A glutamate near the start of the target chain, ringed by all three heavy-chain CDRs of an antibody Fv, was the most distinctive residue of this site. The target was the core-binding domain of the tyrosine recombinase XerC from Escherichia coli O1:K1 / APEC. Nothing was tested at the bench: all structures and effects on binding came from a model.

Target sequence: TDLHTDVERYLRYLSVERQLSPITLLNYQRQLEAIIHFASENGLQSWQQCDVTMVRNFAVRSRRKGLGAASLALRLSALRSFFDWLV

Starting Fv: VH: QVQLVQSGAEVKKPGSSVKVSCKASGGTFSKYQSHWVRQAPGQGLEYLGYINLYLVVTNYNEKFKGRVTITADKSTSTAYMELSSLRSEDTAVYYCARAGFLITYGKKAYWGQGTMVTVSS VL: DVVMTQSPLSLPVTLGQPASISCRSSQSLDLDSDFTYLYWFQQRPGQSPRRLIYKASNRDSGVPDRFSGSGSGTDFTLKISRVEAEDVGVYYCMQQFTLSITFGQGTKLEIK

Modelled complex:
Amino acid sequence: TDLHTDVERYLRYLSVERQLSPITLLNYQRQLEAIIHFASENGLQSWQQCDVTMVRNFAVRSRRKGLGAASLALRLSALRSFFDWLV
Amino acid sequence: QVQLVQSGAEVKKPGSSVKVSCKASGGTFSKYQSHWVRQAPGQGLEYLGYINLYLVVTNYNEKFKGRVTITADKSTSTAYMELSSLRSEDTAVYYCARAGFLITYGKKAYWGQGTMVTVSS
Amino acid sequence: DVVMTQSPLSLPVTLGQPASISCRSSQSLDLDSDFTYLYWFQQRPGQSPRRLIYKASNRDSGVPDRFSGSGSGTDFTLKISRVEAEDVGVYYCMQQFTLSITFGQGTKLEIK
Repeated sequence: TDLHTDVERYLRYLSVERQLSPITLLNYQRQLEAIIHFASENGLQSWQQCDVTMVRNFAVRSRRKGLGAASLALRLSALRSFFDWLV
Repeated sequence: QVQLVQSGAEVKKPGSSVKVSCKASGGTFSKYQSHWVRQAPGQGLEYLGYINLYLVVTNYNEKFKGRVTITADKSTSTAYMELSSLRSEDTAVYYCARAGFLITYGKKAYWGQGTMVTVSS
Repeated sequence: DVVMTQSPLSLPVTLGQPASISCRSSQSLDLDSDFTYLYWFQQRPGQSPRRLIYKASNRDSGVPDRFSGSGSGTDFTLKISRVEAEDVGVYYCMQQFTLSITFGQGTKLEIK
């Protein structure tokens, strides 16, 4: 399945069913777009190919790219919530 | 290929409202945001707000909150911007624009031709 | 609201010479070093705006390579390496980091 399609469906779930605020949705969207970027650079075709090692590598990369501690926590929280929803 | 066509010019009195339409043809409409921007004569660009049809979200520039309403009709592929309690300062060309909402996917931006709204007594 | 300040506001340039336009934001527009929510638009006389640069440094499709964007944080630059007659118009920076999207004042580029 397409990496973008799953993220789009999740964002719609957050908006329509969970009724998150526009600013919260924007924050989630941005963190998930960062993971799509990373996944695409690593040749992933579906989220089923993403394992714990890859998530750890993403976190390390995010720190290397200058993401602050609070933003990193948000990014990892967004990723956990997304993956939990995919299951 | 997406083409955005806006409704025609309008002349309005202070205190009234105006509703500008923006119809899209061609392309994919389910995964886009419709943005509204205005430009007073001889002035710069000013953002009004957007509607995201897929996420069912609207958001307005704080300056215009309470006076601007942005809606859309998916069946006709048309977005609308309504500005109420018009003042002479609202005289401007109003533009619509559309883009995909995920920045890495389907994100060409399209602009309408503009709609002149003149507010005079 | 994030205030976007452009300089200069008027930019007369000789054909074939470089041009440089500065944009400063009142707060950082970086999510991280990969993602900066700063955009450049061109508006030719009598036309609708056109996006030139997205995410500070990426040229939109069909934009000539003489246009380049750079910068991060709060300081950004649009450069035209060799100005051509078709480049006449007004250039705007815009931030999309906050929900209240804002534009710079515009820089009018003219051939002198």

Numbering runs sequentially along each chain. Binder residues are labelled VH or VL, and unlabelled ones are the target's. Initially, VH covered E8, its helical neighbors, Q29 and E33, while VL met the basic R30, R61, K65 and R75. Each mutant was built on and compared with the reference, the best design up to that point.

VH L53->W enlarged a CDR-H2 leucine that only grazed R12. Predicted binding was unchanged. The tryptophan did no more than graze R12 either, suggesting a peripheral position.

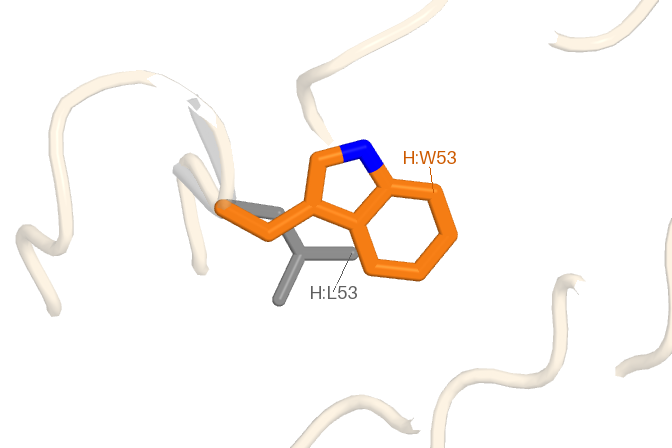
VH L53->W, with the old side chain gray and the new one orange; target residues, blue in close-ups, are too distant to appear here. In every panel, a dashed line is a polar contact in that particular model; the discussion ignores those that don't recur across predictions.

VH F101->W / VL F35->Y altered two phenylalanines: the first lay against E8 and hydrogen-bonded to Q29 through its backbone, and the second rested on A34 and H37. By the model, this mutant was about as likely to bind as the reference. The tryptophan kept the same contacts and the tyrosine kept only A34, so the larger rings apparently added little.

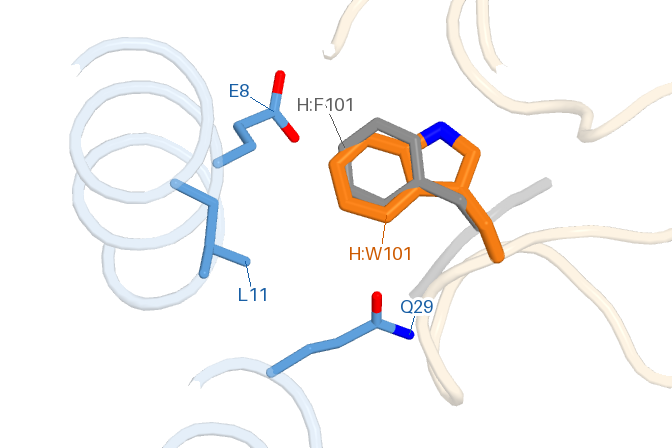
VH F101->W beside E8, L11 and Q29.

VH K31->R / VL D34->M / VL F35->H changed, respectively, a salt-bridge partner of E8, a salt-bridge partner of R61 and K65, and the ring on A34 and H37. The combination was computed to be unfavorable. Arginine preserved the E8 bridge, but methionine merely touched K65 and histidine lost H37. Removing an acid from a basic patch was a plausible cause, though not an isolated one.

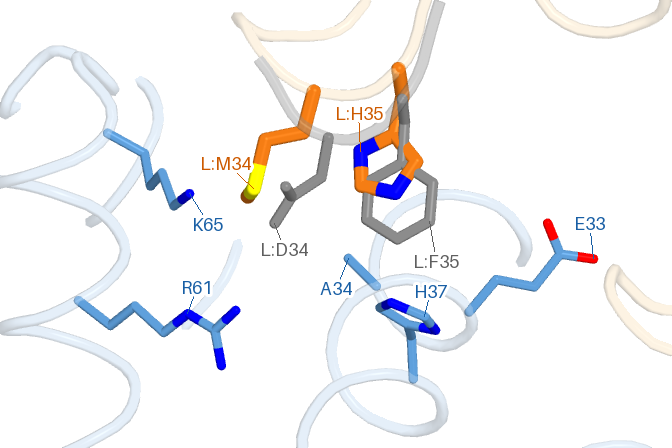
VL D34->M / VL F35->H with A34, H37, R61 and K65.

In VH L55->F, the original leucine sat against L11 and R12, its backbone bonded to S15. The mutation had little predicted effect on affinity. Phenylalanine retained all this and reached L25, while CDR-H3 gained some contacts and lost others, perhaps an even trade.

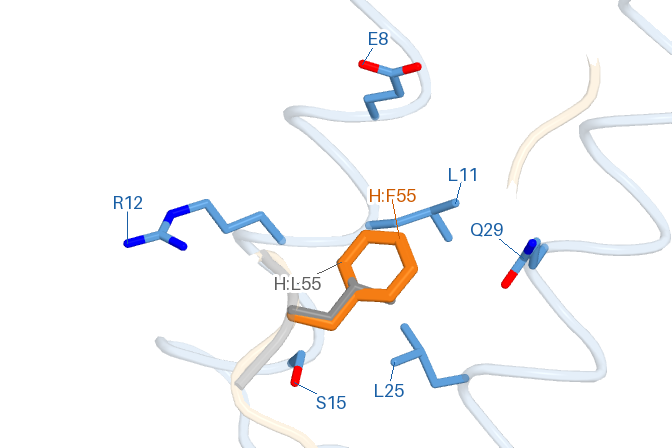
VH L55->F among L11, R12, S15 and L25.

VH T104->R replaced a CDR-H3 threonine hydrogen-bonded to H4. It was predicted to strengthen binding, and this mutant became the reference. The arginine lay against H4 and formed salt bridges with D2 and E8; elsewhere, VL K55 paired with E33. A long, positive side chain probably suited this spot because it could reach both acids.

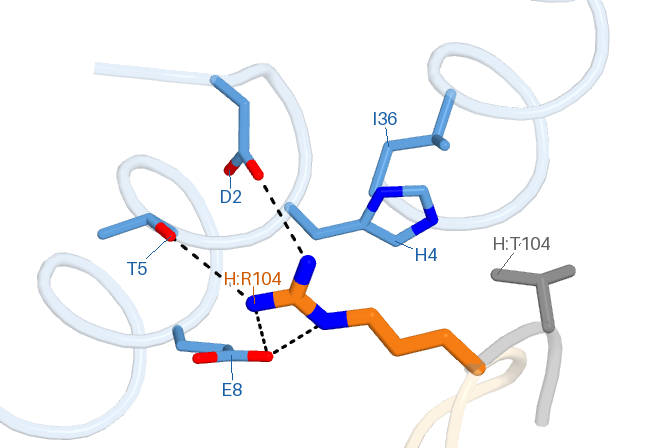
VH T104->R with D2, H4, T5 and E8.

VH F101->W / VL L31->D / VL D34->G involved the residue backbone-bonded to Q29, a leucine resting on R30, and the acid bridging R61 and K65. Predicted binding was reduced. Tryptophan touched E8 but lost the Q29 bond, the new aspartate hardly reached R30, and glycine made no lasting contact. The CDR-L1 losses seemed the likeliest explanation.

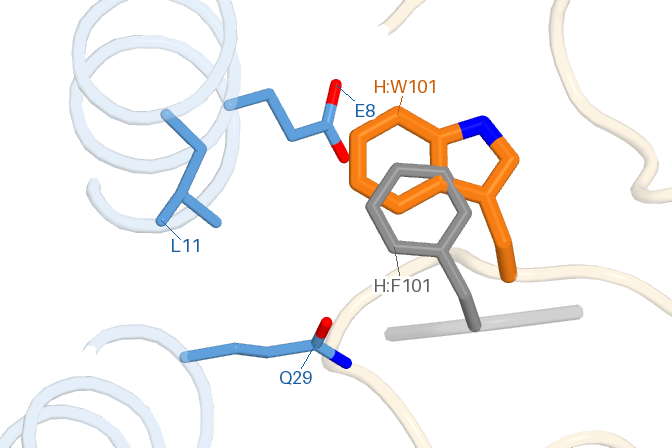
VH F101->W near E8, L11 and Q29.

VH L102->M / VH G106->D changed a leucine lying on E8, Q29 and E33 and a glycine with no stable target contact. The pair was expected to enhance affinity, and both mutations were carried forward. Methionine kept the leucine's partners and added L11, while the aspartate stayed off the target. Better packing or an indirect effect on the loop could have been responsible; neither mutation was tried alone.

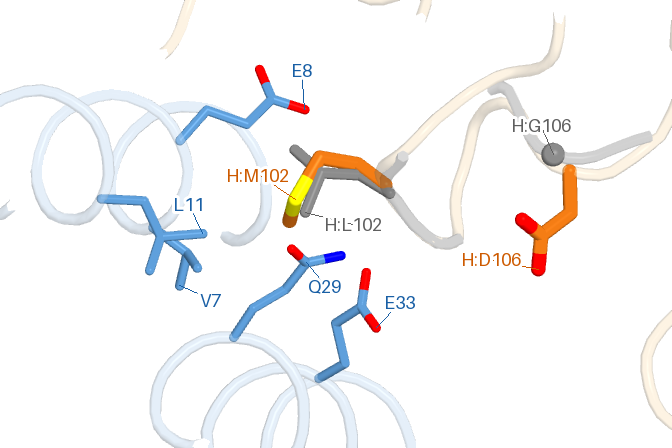
VH L102->M / VH G106->D with E8, L11, Q29 and E33.

Before VH V57->W / VL L99->I, the valine touched P22 and the CDR-L3 leucine covered P22, I23 and L26. The model made this mutant less likely to bind. Tryptophan traded P22 for S15, L25 and Q29, isoleucine held only P22, and VH I103 lost its backbone bond to E33. The big ring may have disturbed CDR-H3, or the beta-branched isoleucine may have fitted the hydrophobic patch poorly.

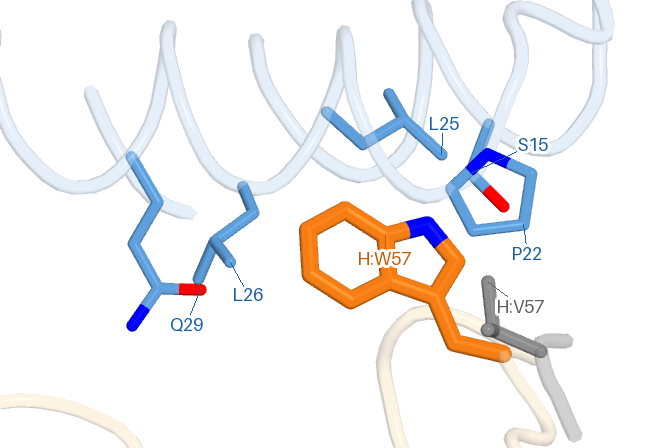
VH V57->W alongside S15, P22, L25 and Q29.

VH L55->M revisited the leucine on L11 and R12. It was computed to be neutral. Methionine exchanged R12 for L25 and kept the backbone bond to S15. As with phenylalanine, the exact hydrophobic shape appeared to matter little.

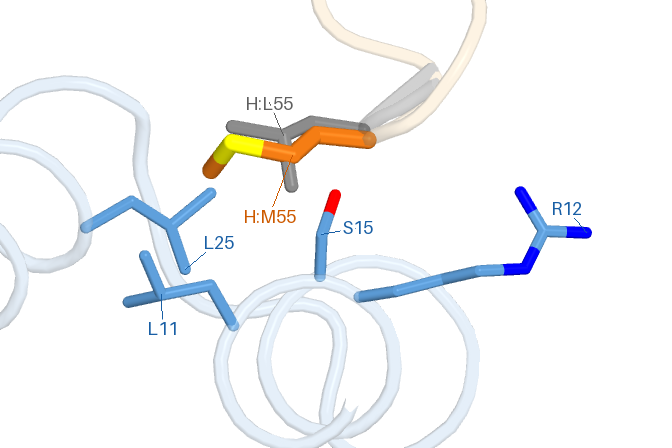
VH L55->M with L11, R12, S15 and L25.

VH M102->R / VL D32->E / VL S33->Y replaced the methionine on E8, L11, Q29 and E33, an aspartate touching K65 and bridging R75, and a serine hydrogen-bonded to the K65 backbone. Together they were predicted to weaken binding greatly. Glutamate kept the R75 bridge, but the arginine came close to the like-charged R30, and tyrosine lay on K65 and G66 without the hydrogen bonds. CDR-H3 also lost its backbone bonds to Q29 and E33. Repulsion and broken hydrogen bonds probably compounded each other.

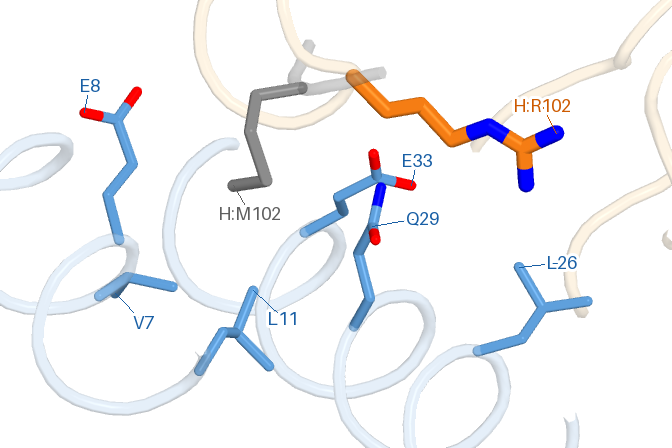
VH M102->R amid E8, L11, Q29 and E33.

VL L31->D, this time alone, removed the leucine resting on R30. It was expected to reduce affinity. The aspartate only brushed R30, forming no salt bridge, and VH R104 lost its bridge to E8. Arginine offers a nonpolar stem as well as a charge, and packing against it seemed worth more here than a nearby acid.

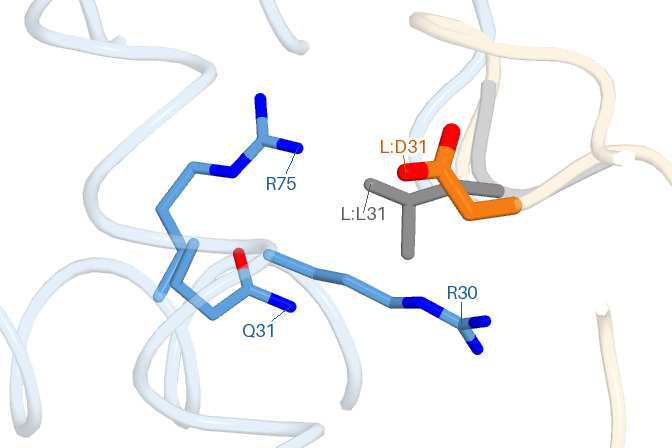
VL L31->D with R30, Q31 and R75.

VH T28->D / VH F101->W / VH I103->M changed a CDR-H1 threonine lying off the target, the phenylalanine backbone-bonded to Q29, and an isoleucine that touched E33 and bonded to it through the backbone. Predicted binding was slightly improved, making this the reference. Both backbone bonds survived, tryptophan added packing with E8, L11 and Q29, and methionine extended to I36 and H37. The aspartate found no partner, and VH K31 lost its E8 bridge. Broader CDR-H3 packing may explain the small gain, but no single mutation could be credited.

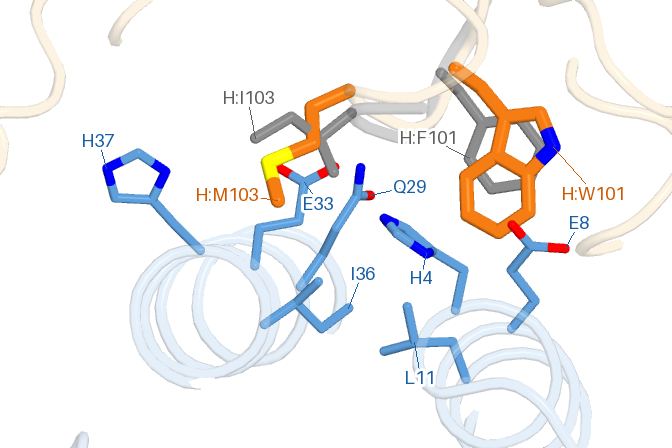
VH F101->W / VH I103->M with E8, L11, Q29, E33, I36 and H37.

VH M102->S shortened the methionine, which now touched E8, Q29 and E33. Modelled affinity stayed about the same, so the reference stood. Serine gave up Q29 and E33 but hydrogen-bonded to E8, which VH Y105 released. Bulk here seemed dispensable, at least beside VH W101.

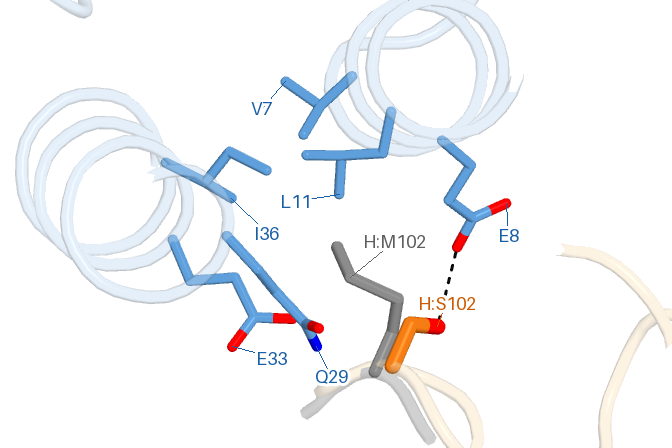
VH M102->S near E8, L11, Q29 and E33.

VH Y54->Q / VL S33->D replaced a tyrosine lying on E8 and R12 and the serine bonded to K65. No clear change in binding was predicted, and neither mutation was kept. The ring's packing and one K65 hydrogen bond disappeared, but the binder's backbone bonds to R12 and K65 remained and may have mattered more.

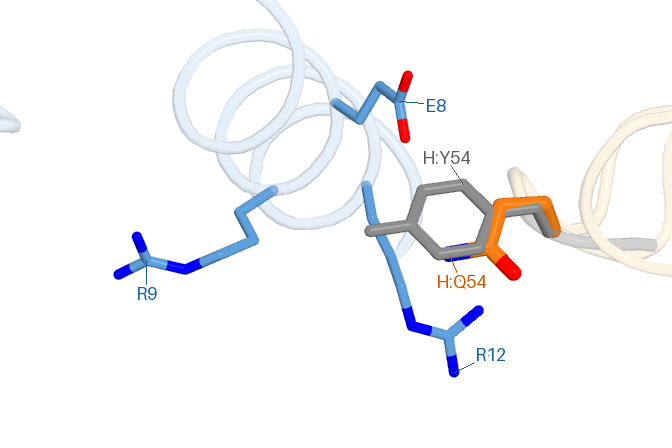
VH Y54->Q beside E8, R9 and R12.

The best design overall carried VH T28->D / VH F101->W / VH L102->M / VH I103->M / VH T104->R / VH G106->D, with VL unchanged. By the model it was far more likely to bind than the starting Fv, and its interface was predicted with confidence.

Final Fv: VH: QVQLVQSGAEVKKPGSSVKVSCKASGGDFSKYQSHWVRQAPGQGLEYLGYINLYLVVTNYNEKFKGRVTITADKSTSTAYMELSSLRSEDTAVYYCARAGWMMRYDKKAYWGQGTMVTVSS VL: DVVMTQSPLSLPVTLGQPASISCRSSQSLDLDSDFTYLYWFQQRPGQSPRRLIYKASNRDSGVPDRFSGSGSGTDFTLKISRVEAEDVGVYYCMQQFTLSITFGQGTKLEIK

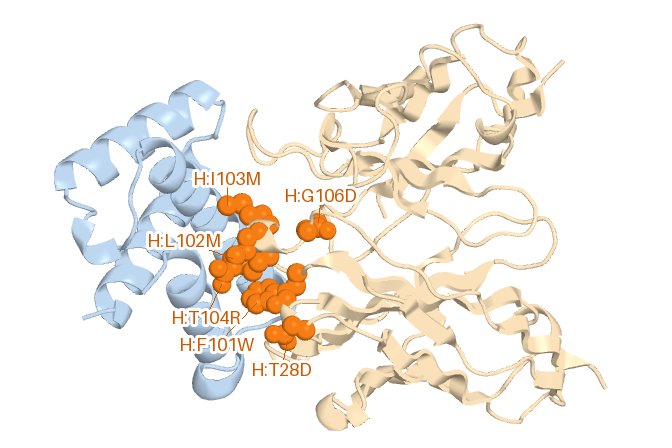
The final complex, with the target pale blue, the binder pale orange and side chains that differ from the start as orange spheres.

For this target, the predictions favored arginine at VH 104 facing D2 and E8, the only gain traced to a single mutation. They also favored large hydrophobic residues at VH 101 and 103, with backbones bonded to Q29 and E33. VH 55 accepted several hydrophobic side chains, and VH 102 accepted methionine or serine. In VL, they favored leucine at 31 against R30, acids at 32 and 34 facing R75, R61 and K65, and a small polar residue at 33. They disfavored aspartate at VL 31. Judging only from combined mutants, the other things to avoid were losing the acid at VL 34, arginine at VH 102, tyrosine at VL 33, and tryptophan at VH 57 together with isoleucine at VL 99.